Antibody substitutions against sporulation initiation phosphotransferase F

The target was sporulation initiation phosphotransferase F from Planctomycetota: MVLEYPCLLITDDDRDLRETLQEVFQPLGFRTILAANGAEAVEIVRREPVHLALLDLHMPKLSGLEAIRRVKELQSRLPCILMSAALDEDIKEEAKRAQVFSVHAKPISFRDITSVVNDAMWQTYQWS

The starting antibody Fv, with heavy (HC) and light (LC) chains each numbered sequentially: VH: QITLKESGPTLVKPTQTLTLTCTVSGFSFTGSYYNWIRQPPGKALEWLGVIFLSSITKYNAAFMSRLTITKDNSKNQVVLTMNNMDPVDTATYYCARESRDPGEPLSMYWGQGTLVTVSS VL: DIQMTQSPSSLSASVGDRVTITCKASQDIDNRLAWYQQKPGKAPKLLIYDADKRETGVPDRFSGSGYGTDFTFTISSLQPEDIATYFCQQYYEFPYTFGQGTKLEIK

All structures and binding outcomes here were predicted by a computational model, and none was measured experimentally.

1. HC Ser54Met/Ser99Ile with LC Tyr92Asp ranked far worse than the starting design, which remained the current lead. HC Ser54 had hydrogen-bonded to target Asp119 while nestling against target Ser115 and Val116, and HC Ser99 had only grazed target Trp122. LC Tyr92 had held target Arg77 through packing and hydrogen bonds. The model could not place the mutant reliably. Methionine may have been too bulky for the serine's site, although any of the substitutions could have contributed.

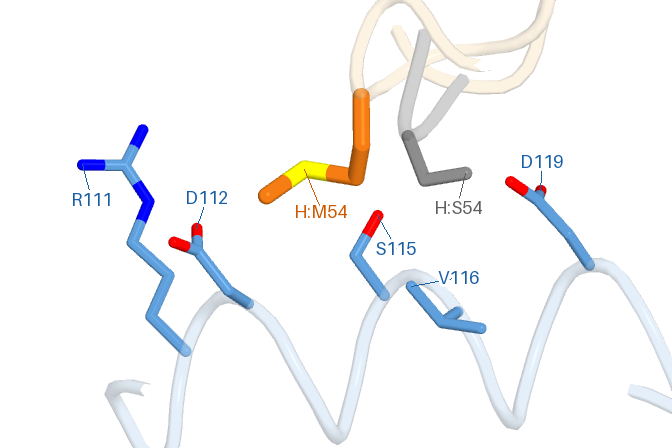
HC Ser54Met overlaid on the earlier pose near target Ser115, Val116 and Asp119, with the old side chain gray, the new one orange and target residues blue. Here and below, any dashes link polar atoms that lie close in one sampled model; the description keeps to bonds found in a majority of the models.

2. HC Lys58Ala with LC Phe94Trp/Tyr96Arg was predicted to be strongly deleterious. HC Lys58 had lain against target Phe101 and hydrogen-bonded to its backbone, a bond that alanine's methyl group cannot make. LC Phe94 had rested on target Gln123, which LC Tyr96 brushed. No dependable complex emerged, so crowding by the larger tryptophan remained only a possibility.

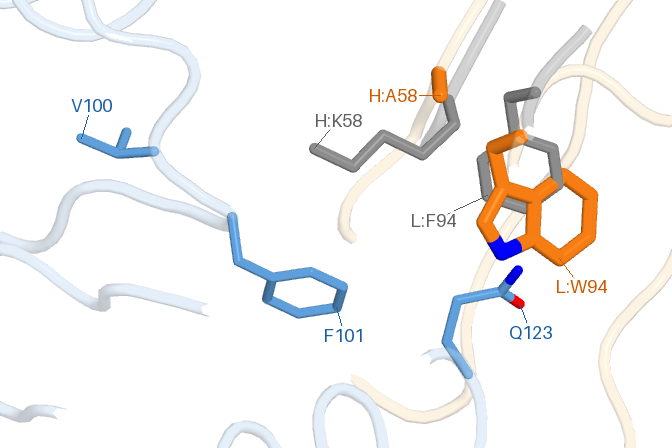
HC Lys58Ala and LC Phe94Trp overlaid on the earlier pose, with target Val100, Phe101 and Gln123.

3. HC Leu53Asp/Lys58Val/Glu104Gln was much less likely to bind, by the model, and its position on the target was uncertain. HC Leu53 had made a backbone hydrogen bond to target Asp119, so an aspartate there may have brought two negative charges together. Valine also removed the lysine amine suited to the backbone of target Phe101. HC Glu104 had had no lasting contact to lose.

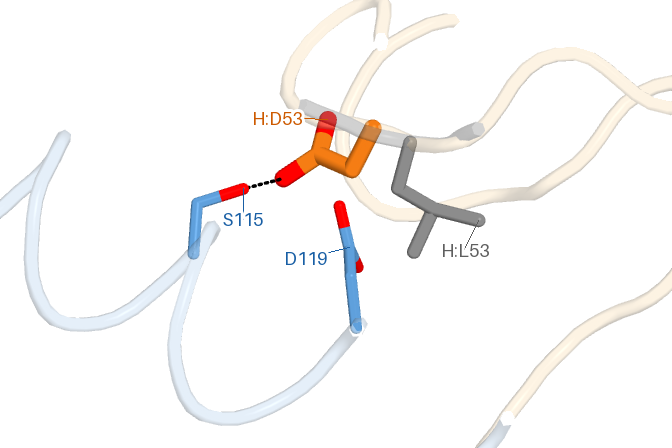
HC Leu53Asp beside target Ser115 and Asp119.

4. The mutant combining HC Asp101Leu with LC Tyr92Gln ranked far lower than the current lead and could not be docked with confidence. HC Asp101 had only skimmed target Trp122, whereas LC Tyr92 had engaged target Arg77 closely. Glutamine can hydrogen-bond but offers arginine no aromatic face, which may explain part of the decline.

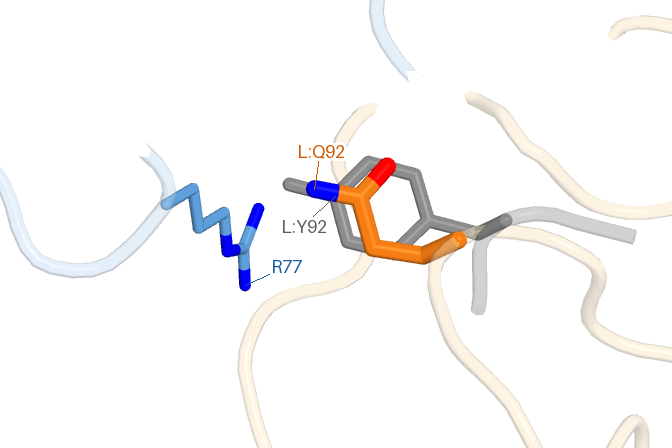
LC Tyr92Gln beside target Arg77.

5. Pairing HC Lys58Met with LC Tyr92Asp gave a much worse ranking and no trustworthy geometry. Methionine resembles lysine's hydrocarbon stem, but its side chain cannot donate a hydrogen bond to the backbone of target Phe101. Aspartate might in principle have paired with target Arg77, yet both mutants carrying it fared badly. Opposite charge may be a poor replacement for the tyrosine ring, though it was never tested alone.

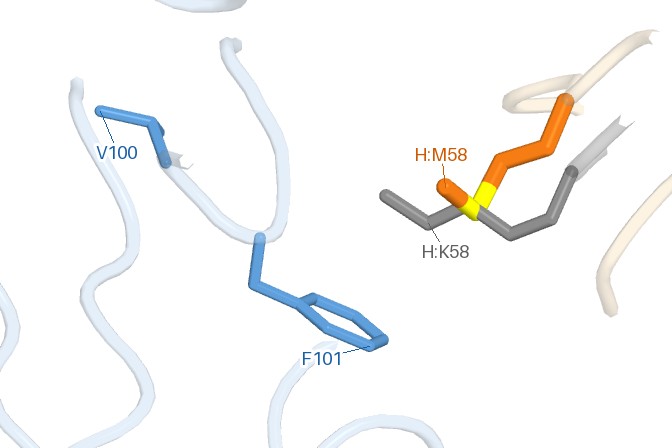
HC Lys58Met with target Val100 and Phe101.

6. HC Tyr33Arg with LC Arg32Asn was predicted to be highly deleterious. HC Tyr33 had hydrogen-bonded to target Asp119 and pressed against both it and target Trp122, while LC Arg32 had bonded to and lain along target Gln126. The mutant's binding mode was unresolved. A flexible arginine may have lacked the tyrosine's fit despite the nearby acid, and asparagine may have been too short to reach the glutamine.

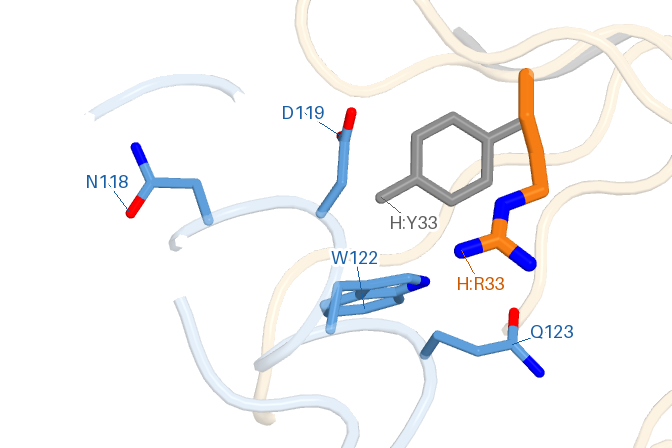
HC Tyr33Arg overlaid on the earlier pose, with target Asn118, Asp119, Trp122 and Gln123.

7. With HC Ser54Leu and LC Arg32His, the model judged binding far less likely and found no convincing arrangement. Like methionine earlier, leucine put a larger, nonpolar group where a small hydroxyl had served target Asp119. That pattern suggested a tight polar site, but histidine could also have lost the arginine's hydrogen bond to target Gln126.

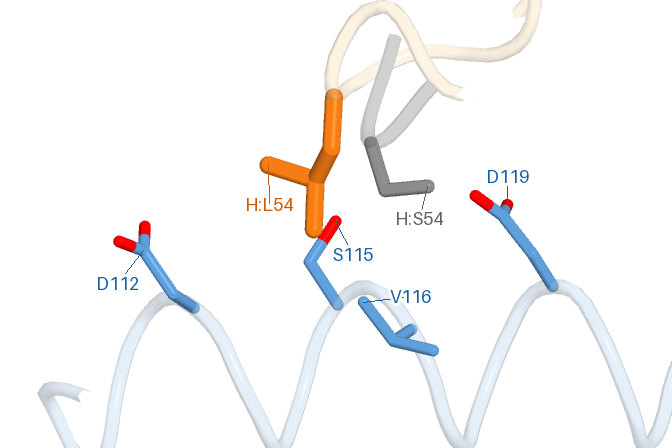
HC Ser54Leu overlaid on the earlier pose, with target Asp112, Ser115, Val116 and Asp119.

8. HC Ser99Trp/Pro105His with LC Arg32Leu ranked far below the current lead. HC Ser99 had been at the edge of target Trp122, and HC Pro105 had made no persistent contact. Leucine's side chain could not reproduce the hydrogen bond from LC Arg32 to target Gln126, and the HC substitutions may have reshaped the CDR-H3 loop. Without a reliable complex, neither explanation could be checked.

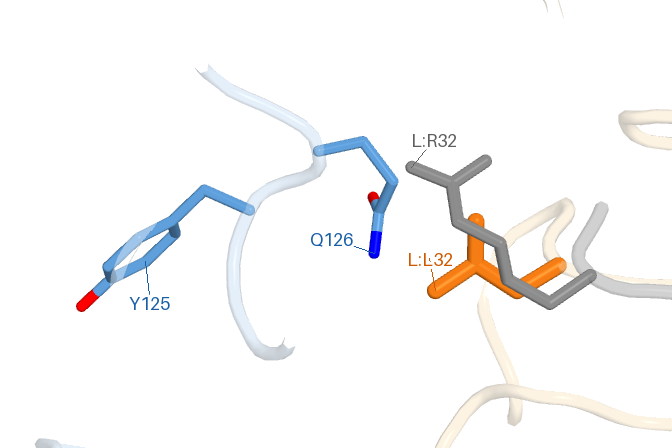
LC Arg32Leu near target Tyr125 and Gln126.

9. HC Tyr33Leu/Phe52Tyr/Pro105Gly ranked much worse, with its placement left in doubt. Leucine removed the ring and hydroxyl with which HC Tyr33 had met target Trp122 and Asp119. HC Phe52 had sat among target Phe101, Asp119 and Gln123, where an added hydroxyl might have been hard to accommodate. Glycine may also have loosened CDR-H3.

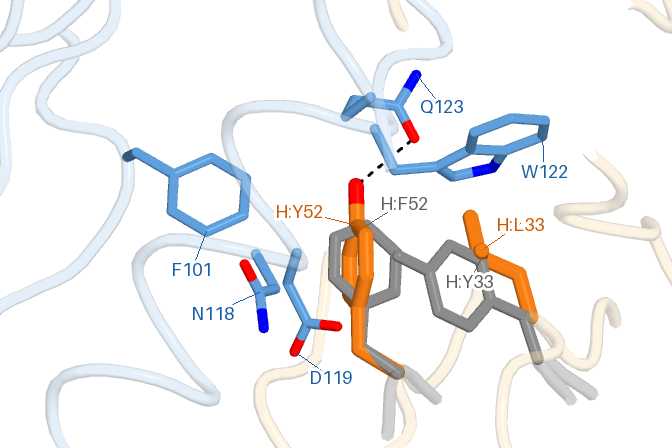
HC Tyr33Leu/Phe52Tyr with target Phe101, Asp119, Trp122 and Gln123.

10. HC Ile56Val/Met108Phe ranked better and became the current lead. HC Ile56 had packed against target Ser102, and the smaller valine also met target Phe101 and Val116, joining the strand region to the helix. Losing a methyl group may have let CDR-H2 settle differently. HC position 108 made no sustained target contact with either residue, but phenylalanine could have helped from within the antibody.

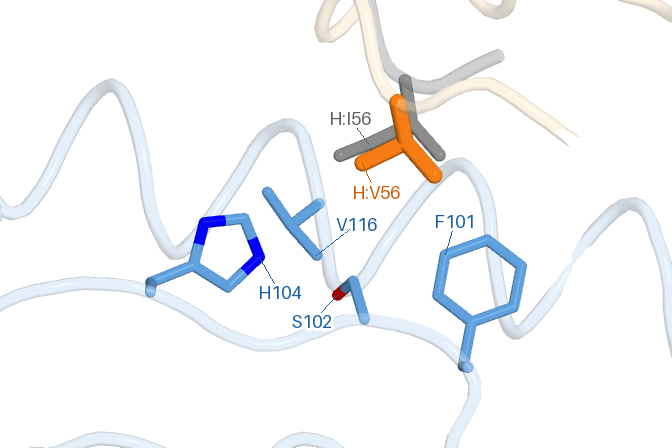
HC Ile56Val with target Phe101, Ser102, His104 and Val116.

11. HC Leu53Ser/Leu106Pro with LC Phe94Leu was predicted to be beneficial, and all three substitutions were carried forward. The contacts did not explain the gain. HC Ser53 only brushed target Ser115 and Asp119, without leucine's backbone hydrogen bond to the latter. LC Leu94 leaned on target Gln123 as phenylalanine had, and HC position 106 still lacked a stable contact. Proline may have stiffened CDR-H3 usefully.

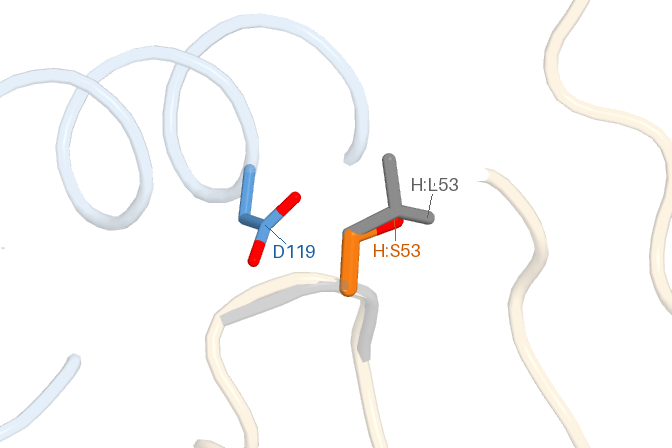
HC Leu53Ser beside target Asp119.

12. HC Lys58Asp with LC Tyr92Asn ranked far lower than the current lead. HC Lys58 had by then been hydrogen-bonding to the backbones of target Val100 and Phe101, whereas aspartate, shorter and unable to donate such bonds, kept no regular contact. LC Asn92 scarcely reached target Arg77, losing tyrosine's packing and hydrogen bond. LC Arg32 also came close to that arginine, possibly adding repulsion between positive charges.

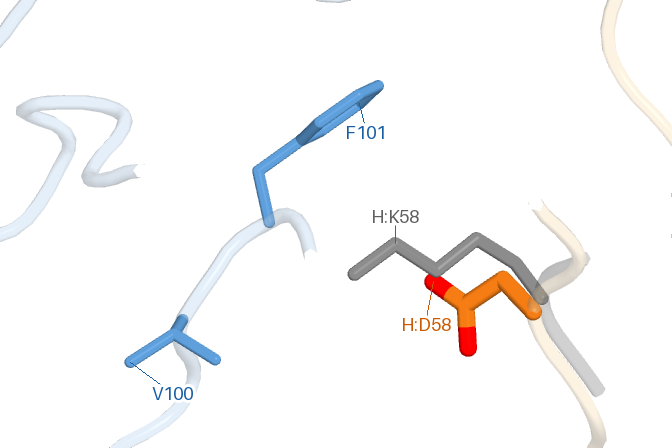
HC Lys58Asp with target Val100 and Phe101.

13. HC Ser99Arg/Pro102Ala with LC Leu94Tyr made binding much less likely, by the model. HC Arg99 grazed target Trp122 as serine had, and LC Tyr94 retained the packing against target Gln123. HC Ala102 lost only proline's faint contacts with target Trp122 and Ser128. These small differences did not account for so large a drop, which may have reflected altered loop shape.

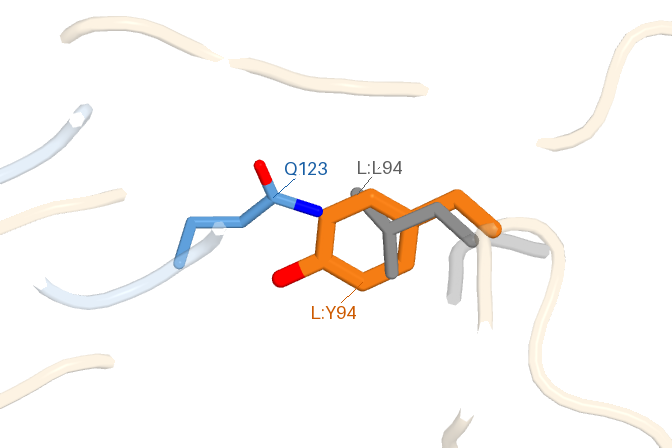
LC Leu94Tyr beside target Gln123.

14. For HC Phe52Glu with LC Glu93Lys, the prediction was strongly deleterious, and no credible complex was obtained. Glutamate replaced a ring seated against target Phe101, Asp119 and Gln123, probably putting acid next to acid. LC Glu93 had lightly touched target Arg77, so lysine risked a similar repulsion between basic residues.

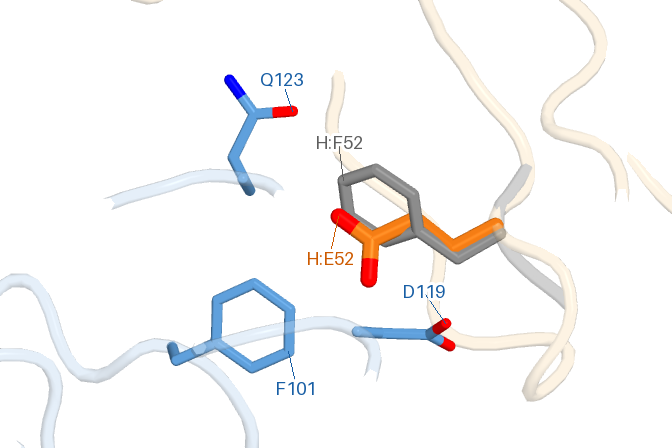
HC Phe52Glu overlaid on the earlier pose, with target Phe101, Asp119 and Gln123.

15. HC Phe52Leu/Val56Ile with LC Arg32Tyr ranked far worse. HC Leu52 kept target Asp119 and Gln123 but lost target Phe101, and LC Leu94 no longer packed against target Gln123. LC Tyr32 lay against target Gln126 as arginine had. HC Ile56 kept valine's partners and added target His104, so broader contact there did not ensure a better design. Losing the aromatic pairing at HC position 52 was a plausible cause, but was not isolated.

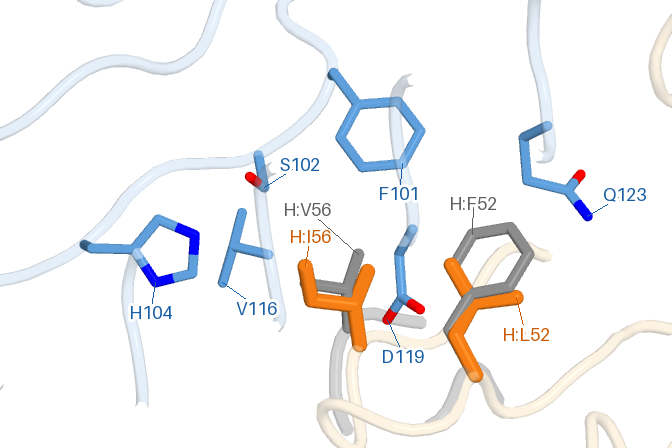
HC Phe52Leu/Val56Ile with target Phe101, Ser102, His104, Val116, Asp119 and Gln123.

16. HC Glu98Met/Arg100Pro ranked higher and became the current lead. HC Glu98 had merely skimmed target Gln123, whereas methionine packed against target Trp122. HC Arg100 had already lost its original salt bridge to target Asp119, and proline preserved its contact with target Trp122 while adding a backbone hydrogen bond to target Ser128. Elsewhere, HC Ser53 gained a hydrogen bond to target Asp119, and LC Arg32 gained one to the backbone of target Tyr125. Together, the nonpolar replacements probably suited the tryptophan's broad ring better than the charged pair had.

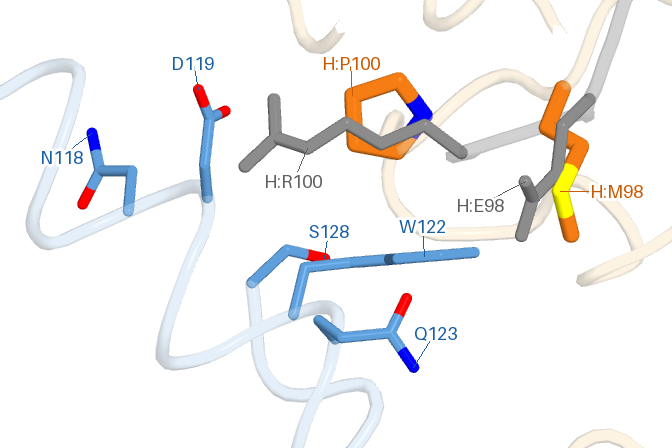
HC Glu98Met/Arg100Pro with target Asp119, Trp122, Gln123 and Ser128.

Mutant 16 was the best design overall, ranking far better than the start with a confidently predicted interface. It carried HC Leu53Ser/Ile56Val/Glu98Met/Arg100Pro/Leu106Pro/Met108Phe and LC Phe94Leu.

Its sequence was: VH: QITLKESGPTLVKPTQTLTLTCTVSGFSFTGSYYNWIRQPPGKALEWLGVIFSSSVTKYNAAFMSRLTITKDNSKNQVVLTMNNMDPVDTATYYCARMSPDPGEPPSFYWGQGTLVTVSS VL: DIQMTQSPSSLSASVGDRVTITCKASQDIDNRLAWYQQKPGKAPKLLIYDADKRETGVPDRFSGSGYGTDFTFTISSLQPEDIATYFCQQYYELPYTFGQGTKLEIK

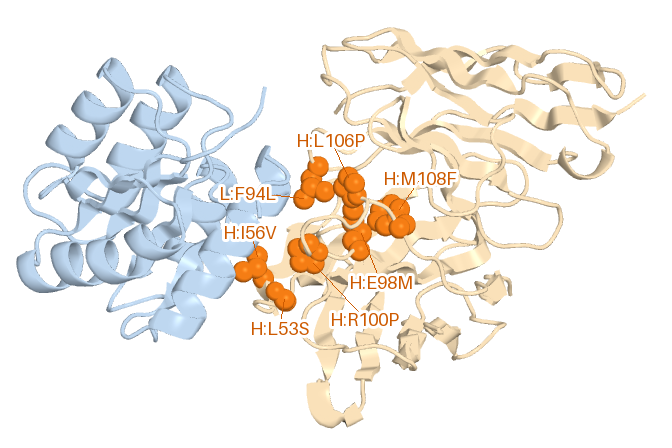
The final complex, with the target pale blue, the binder pale orange and side chains that differ from the start as orange spheres.

The predictions favored a binder that met target Asp119 with neutral hydrogen-bond donors: tyrosine at HC 33 and small serines at HC 53 and 54. Around target Phe101, they favored an aromatic ring at HC 52, a compact valine at HC 56 and a lysine at HC 58 to reach the target's backbone. Target Trp122 was best covered by largely nonpolar surfaces, supplied by HC Tyr33, Met98, Pro100 and, in the final complex, Pro106.

On the light chain, the favored design held target Arg77 with LC Tyr92 and a salt bridge from LC Glu93. LC Leu94 packed against target Gln123, LC Tyr96 hydrogen-bonded to it, and the long, polar LC Arg32 reached target Tyr125 and Gln126.

The predictions disfavored mutants with acids at HC 52 or 53, bulky nonpolar groups at HC 54, or replacements of HC Tyr33, Phe52, Lys58 or Ser99 or of LC Arg32 or Tyr92. Because every mutant combined substitutions, these preferences for individual positions remained inferences.